Substitutions in a minibinder against Haloquadratum walsbyi thioredoxin

The binder covers a patch of Haloquadratum walsbyi thioredoxin made of an exposed tryptophan beside a pair of cysteines, an acidic and polar stretch leading into a helix, and a neighbouring loop with accessible backbone. All structures and binding outcomes here are computed, and none comes from measurement.

Target sequence: MTVKLLDFYADWCGPCKTQDPILDELESDYNEVAFEKIDVDSKQDIANQYEVRSLPTVVIENDDGVVDRFIGVTQREDIETAIQQAL

Starting binder, 73 residues: SSYSPMTVEDLDKQVKAMAEAKGISEEDARAKLRKTLADWVGGDASKPLTDEQLEALAKRSGMDREALEEILR

The two are predicted to dock like this:
């Protein structure tokens, strides 16, 4: 399975700053997962396609589609479980 | 959790930082932020939002109500 983690953020989003180090750590540990940062102000069409209406939002998807979605600051353990389910 | 919402005092600073990072004017940065928020409330932020809508949007955006009212004005 090809696995993507989509990190929806904005520069004005304070809580996104708390999420960033968690995702950075996961990226260093899961080099087989494509981590994509989606700035909702620059890529509004992509944010709308995924129906993102709250920040931060993390979407995990694979070849079969969206595996999981996390709204708000989400701890490593929950995101890691979803990555492993998607692989 | 332990983070603070963006206040109206922070708004100008964050808009300036956004404009600088994206290579656009502050006016255009405000318009982009406004469009993002408009999309979240169904596409027309020109209409007055109810108190309930403003509270929901504050939670979802990480901005306090005063900052939201300022950017949406």
């Amino acid at each position: 399975m090809t696995v993507k983690l989509l990190d929806f953020y904005a520069d004005w989003c304070g809580p996104c700053k708390t999420q960033d180090p968690i995702l950075d750590e996961l990226e260093s540990d899961y080099n087989e997962v494509a981590f994509e940062k989606i700035d909702v102000d620059s890529k509004q069409d992509i944010a709308n396609q995924y129906e993102v209406r709250s920040l931060p939002t993390v979407v995990i998807e694979n070849d079969d589609g969206v595996v999981d979605r996390f709204i708000g600051v989400t701890q490593r353990e929950d995101i890691e479980t979803a990555i492993q389910q998607a692989l | 959790s332990s983070y603070s919402p963006m206040t109206v005092e922070d708004l100008d600073k964050q808009v300036k930082a956004m404009a600088e990072a994206k290579g656009i004017s502050e006016e255009d940065a405000r318009a982009k932020l406004r469009k993002t928020l408009a999309d979240w409330v169904g596409g027309d932020a020109s209409k007055p939002l109810t108190d309930e809508q403003l509270e929901a949007l504050a939670k979802r955006s990480g901005m306090d109500r005063e900052a939201l009212e300022e950017i949406l004005r």

In the starting model, binder residues M6, Q14, L33, W40 and S61 surround target W12. The binder's second helix runs past target D41, Q44 and N48, while its W40 and R60 meet the target loop from V52 to L55. This design is the first running best, and every substitution is in the binder.

The first variant combines M18->D, in the first helix against target D41, with K35->Y, in the second helix against target Q44. Judged against the running best, the pair confers greatly diminished predicted binding. The binder cannot be placed reliably. An aspartate near target D41 may be repelled, though the tyrosine could also be responsible.

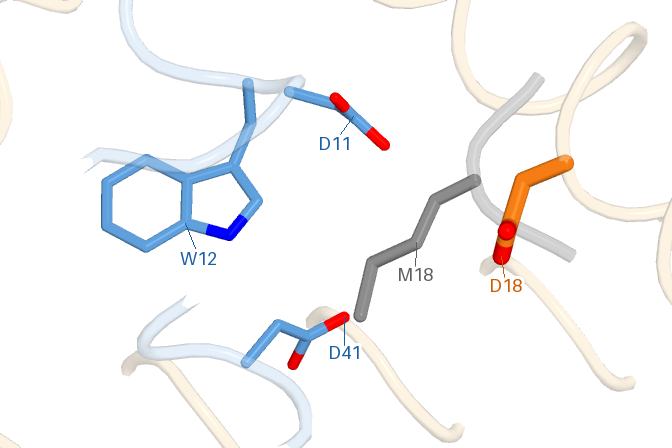
M18->D near target D11, W12 and D41, with the old side chain gray, the new one orange and target residues blue. Here and below, any dashes link polar atoms that lie close in one sampled model; the discussion ignores those that don't recur across predictions.

L33->F changes a second-helix leucine that rests on target W12. Against the running best, it is predicted to leave a much poorer binder. No dependable bound arrangement emerges, perhaps because a phenyl ring is too large for the space beside the tryptophan.

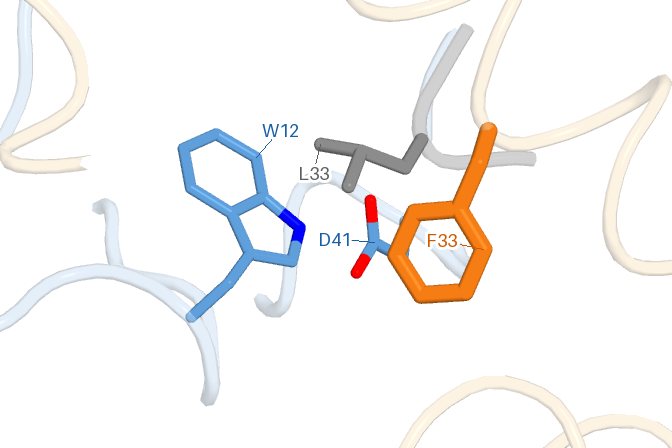
L33->F beside target W12 and D41.

D39->E lengthens a second-helix aspartate that touches and hydrogen bonds to target N48. Predicted binding goes down, and the binder's placement becomes uncertain. Since the charge is unchanged, the shorter side chain probably suits the distance to N48 better.

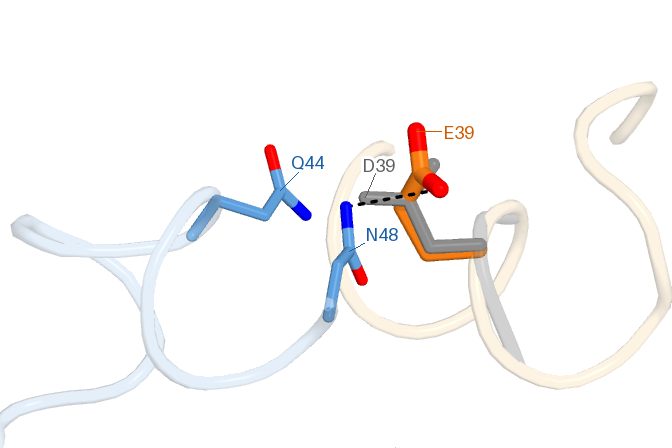
D39->E with target Q44 and N48.

Q14->F replaces a first-helix glutamine lying against target W12. Judged against the running best, it confers diminished binding in the model. The new ring only grazes target D11 and W12, so it seems to add bulk without useful packing.

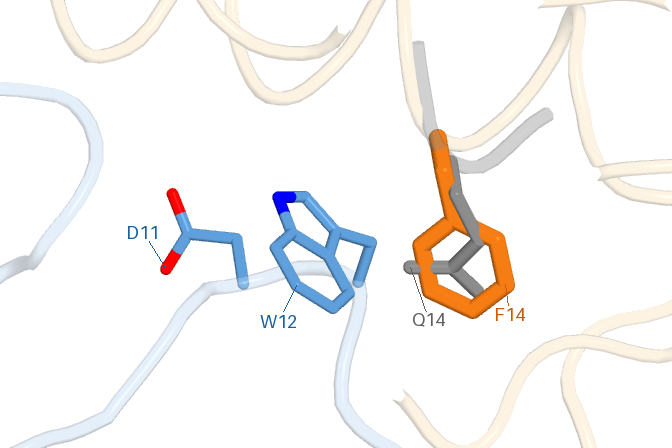
Q14->F near target D11 and W12.

Q14->Y alters the same neighbour of target W12, together with W40->E in the second helix. Binder W40 contacts target W12, R53, S54 and L55 and hydrogen bonds to the backbone of V52. The pair is predicted to leave a far poorer binder, with no trustworthy placement. Burying a carboxylate in place of a large ring is a plausible cost, but neither change is tested alone.

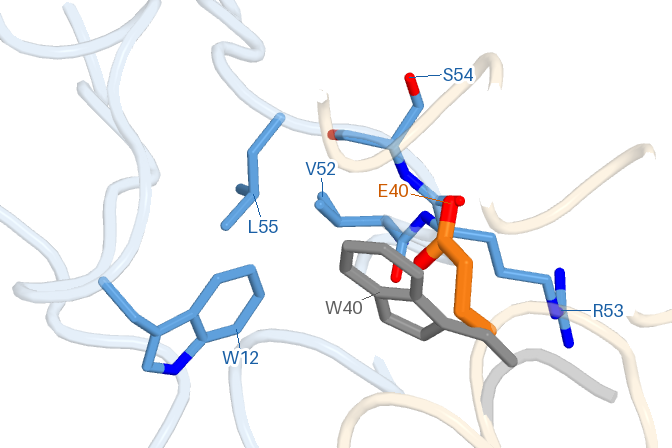
W40->E, laid onto the earlier design's pose, with target W12 and V52 to L55.

Q14->V and W40->F again replace the glutamine on target W12 and the tryptophan spanning W12 and the V52 to L55 loop. Predicted binding goes up sharply, and both substitutions carry forward in the new running best. Binder V14 keeps the W12 contact, while F40 lies along the loop without the old hydrogen bond. Binder T36 now touches target W12 and V40, and binder G62 forms a backbone hydrogen bond with target G14, although binder R60 stops packing against target R53. The smaller nonpolar side chains may let the binder settle closer, but the credit cannot be divided between them.

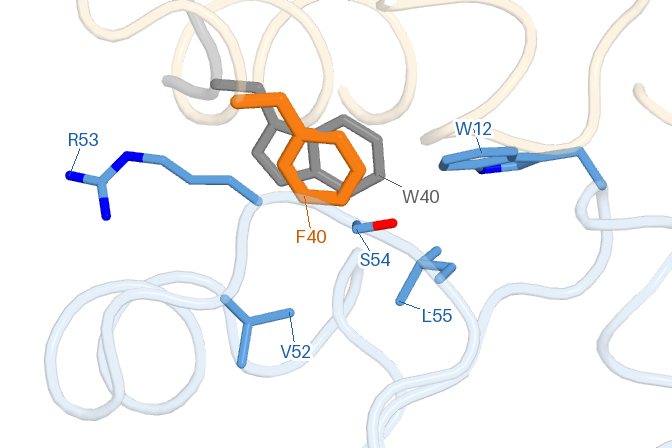
W40->F with target W12 and V52 to L55.

F40->A removes the ring lying along target V52 to L55. Judged against the new running best, it confers much weaker predicted binding. The model finds no convincing complex, presumably because a methyl group leaves the space against the loop unfilled.

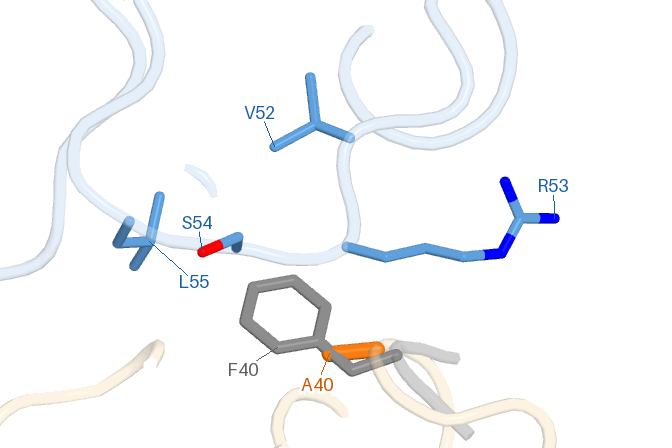
F40->A, laid onto the earlier design's pose, with target V52 to L55.

M6->Y changes a loop methionine touching target W12, and D39->T changes the hydrogen-bond partner of target N48. Together they are predicted to leave a much poorer binder, whose contacts cannot be read reliably. Crowding near W12 and insufficient reach to N48 are both possible causes.

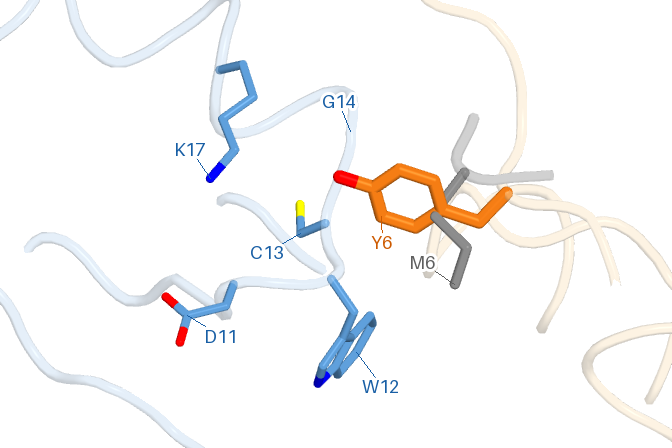
M6->Y near target D11 to G14 and K17.

F40->K puts lysine where the ring meets target V52 to L55. Computed binding falls steeply, and the binder has no settled position. Partly burying a charge, close to target R53, is likely to be costly.

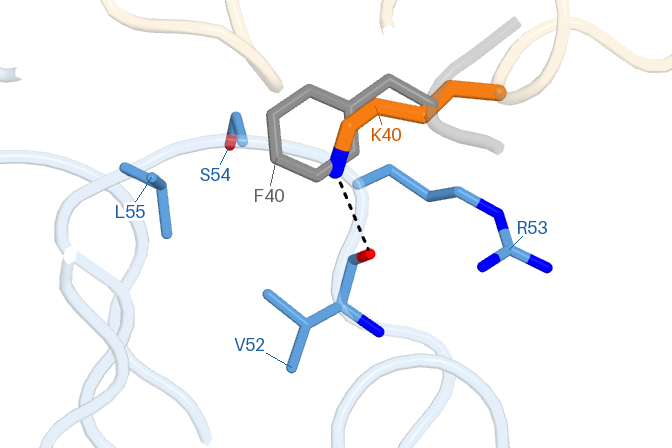
F40->K beside target V52 to L55.

F40->M swaps the same ring for a flexible, nonpolar chain. It confers essentially no change in predicted binding, and the running best keeps F40. Methionine touches only R53 and S54 of the target loop. Binder Y3 gains contacts with target T18 and V73 and a hydrogen bond to Q75, while binder S61 leaves target W12. A long hydrophobic chain can apparently stand in for the ring, perhaps helped by these shifts.

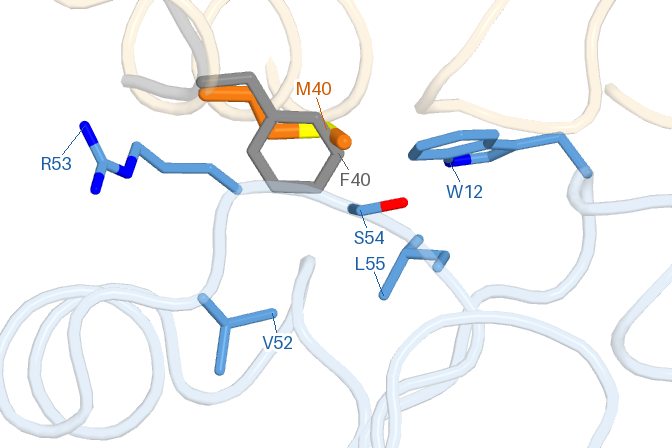
F40->M with target W12 and V52 to L55.

Y3->A trims a loop tyrosine resting on target G14, P15 and K17, while F40->Y adds a hydroxyl to the ring on the V52 to L55 loop. The expected result is a far poorer binder, and the modelled complex is unreliable. The cause could be lost packing at position 3, a poorly accommodated hydroxyl at position 40, or both.

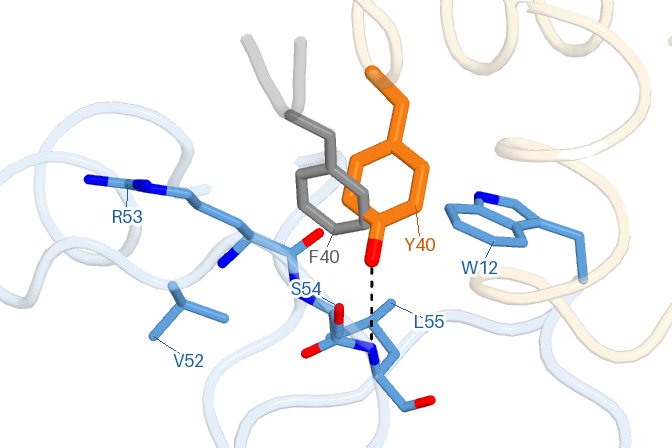
F40->Y near target W12 and V52 to L55.

F40->H replaces the phenyl ring on target V52 to L55 with an imidazole. Predicted binding drops a long way, leaving no clear bound orientation. Histidine is aromatic but smaller and more polar, which suggests that this site depends on hydrophobic bulk more than on a ring as such.

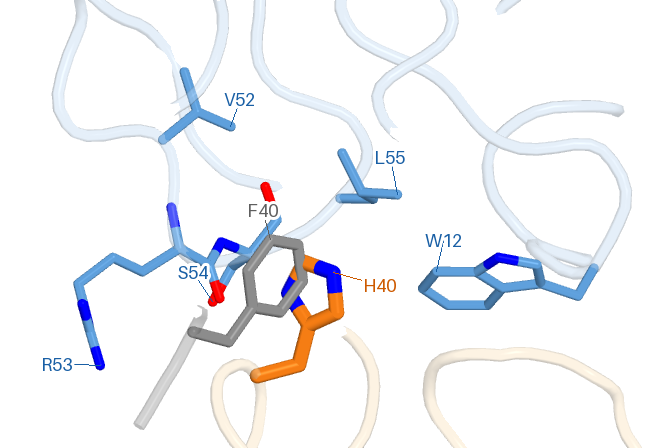
F40->H with target W12 and V52 to L55.

R60->V replaces a third-helix arginine that touches target S54 and makes backbone-mediated hydrogen bonds with R53, S54 and L55. Judged against the running best, it confers greatly diminished predicted binding. Valine touches target W12, S54 and L55 but makes none of those bonds. Binder L37 and F40 reach target W12 and binder S61 bonds to the backbone of target G14, while binder M18, K22 and K32 lose their links to target D41, D39 and Q44, respectively. The added packing apparently cannot repay the lost polar anchoring.

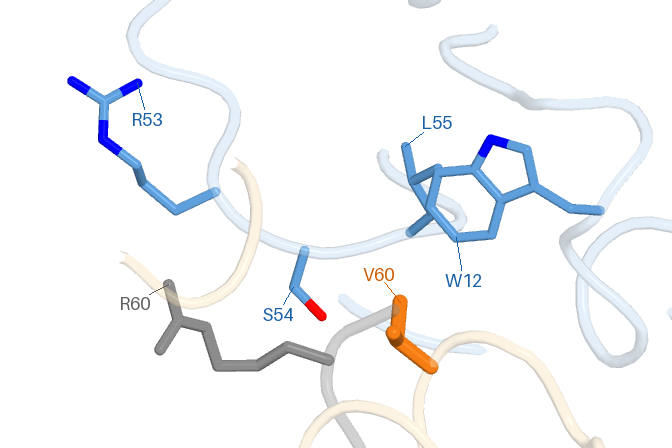
R60->V with target W12, R53, S54 and L55.

Y3->F removes the hydroxyl from the tyrosine on target G14, P15 and K17, and comes with F40->H on the V52 to L55 loop. The pair is predicted to leave a much poorer binder, with no credible placement. Histidine alone does comparable harm, so this says little about position 3.

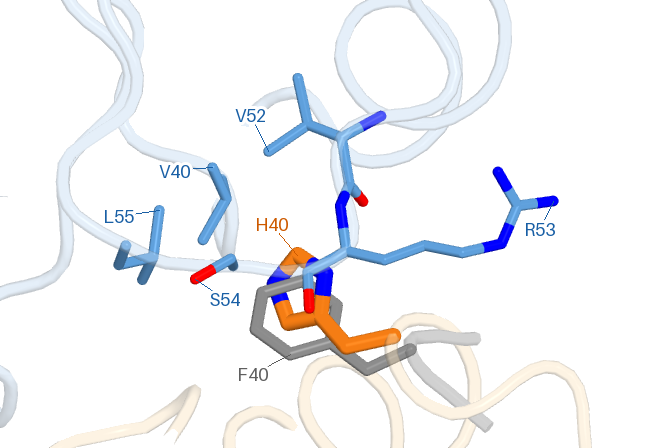
F40->H, laid onto the earlier design's pose, with target V40 and V52 to L55.

M63->F changes a loop methionine in contact with target W12. Modelled binding goes down. The ring still touches W12, as binder L37 now does, and binder K22 meets target D41. However, binder T36 loses W12, and binder R60 loses its hydrogen bonds to target R53 and S54. The rigid ring may push these neighbours out of position.

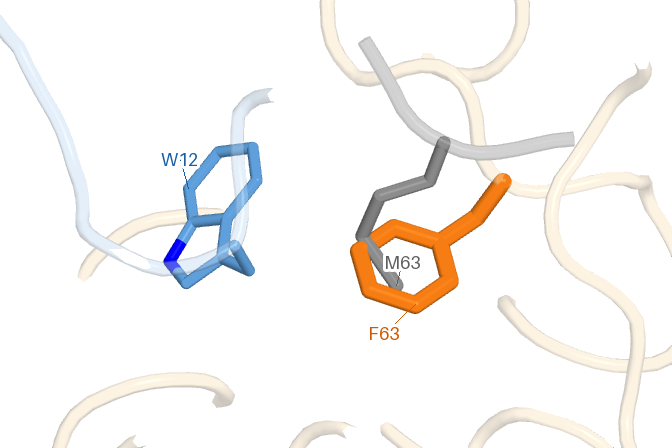
M63->F beside target W12.

L33->F and F40->L exchange the side chains facing target W12 and the V52 to L55 loop. Judged against the running best, they confer far weaker computed binding, and the interface is left unresolved. Phenylalanine at position 33 is already damaging in the starting design, so the effect of leucine at position 40 remains unknown.

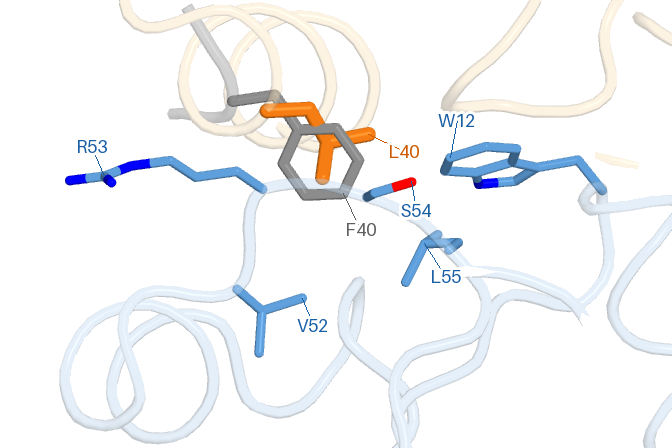
F40->L near target W12 and V52 to L55.

L33->I replaces the leucine on target W12 with its isomer. It is predicted to leave a better binder, and it carries forward in the new running best. Isoleucine touches the same tryptophan, so the contacts do not explain the gain. Branching nearer the backbone may simply fit the indole more snugly.

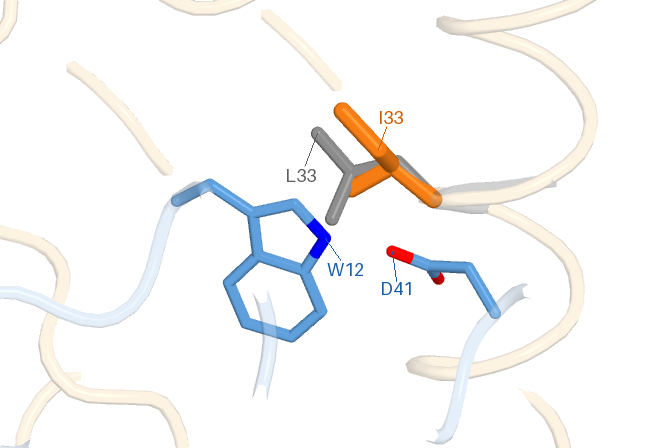
L33->I beside target W12 and D41.

V14->Y enlarges the valine on target W12, and D39->N neutralizes the aspartate bonded to target N48. Predicted binding goes down steeply. Tyrosine touches target D11, W12 and K17, and asparagine keeps N48 while adding a backbone hydrogen bond to target R53. The backbone bond between binder G62 and target G14 disappears. A large ring at position 14 may prop the interface open, in keeping with Q14->F, though the lost charge could matter too.

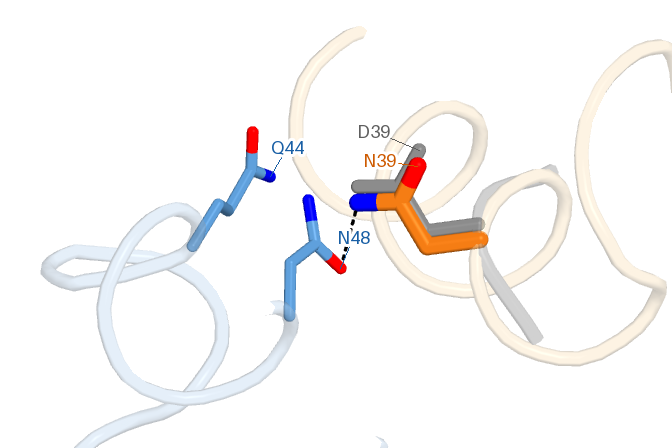
D39->N with target Q44 and N48.

I33->A shortens the isoleucine on target W12, and R60->Y replaces the arginine bonded to target R53, S54 and L55. Judged against the running best, the pair confers greatly diminished predicted binding. Both new residues touch W12, and tyrosine lies along R53 to L55 but keeps only the backbone bond to L55. Binder M18 shifts from target D41 to D11 and W12, and binder D39 gains target Q44, while binder M6 and K22 lose target W12 and S42, respectively. Thinner packing and weaker anchoring to the loop may both contribute.

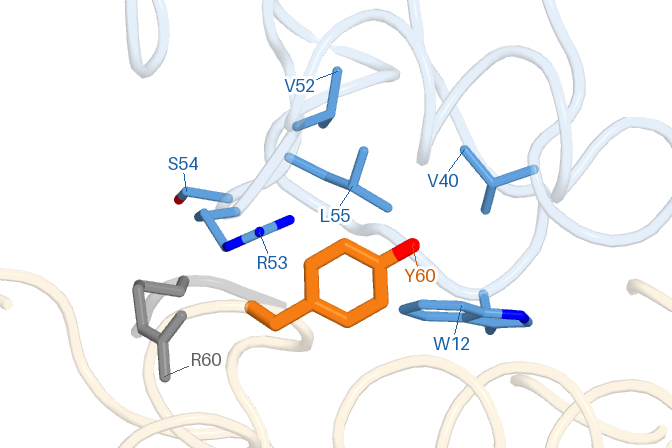
R60->Y with target W12, V40 and V52 to L55.

The best design overall carries Q14->V, L33->I and W40->F. It is predicted to bind far better than the start, and its interface is modelled with confidence.

Final sequence: SSYSPMTVEDLDKVVKAMAEAKGISEEDARAKIRKTLADFVGGDASKPLTDEQLEALAKRSGMDREALEEILR

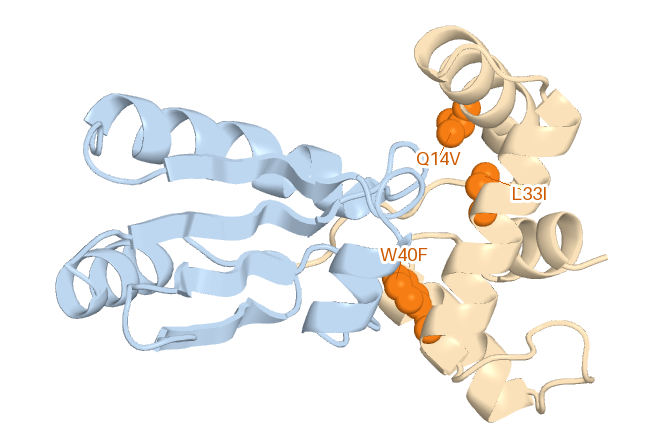
The whole final complex, with the target pale blue, the binder pale orange and the side chains changed by Q14->V, L33->I and W40->F as orange spheres.

The predictions favor a binder that encloses target W12 in closely fitting, mostly aliphatic side chains, here M6, V14, I33, T36, L37, S61 and M63. Isoleucine is preferred to leucine at position 33, and phenylalanine is disfavored at positions 14, 33 and 63. Against the target's V52 to L55 loop, binder position 40 does best with a sizeable hydrophobic group, phenylalanine or methionine, and poorly with alanine, lysine or histidine.

Around that core, the predictions favor keeping the polar anchors: arginine at binder position 60, bonded to the target loop, and a short aspartate at binder position 39, facing target N48. The best model also links binder K22 to target D39 and S42, binder T36 to target D41 and Q44, and binder G62 to target G14, though those binder positions are untested. The changes to avoid are those that add bulk or extra contacts around W12 at the expense of these hydrogen bonds.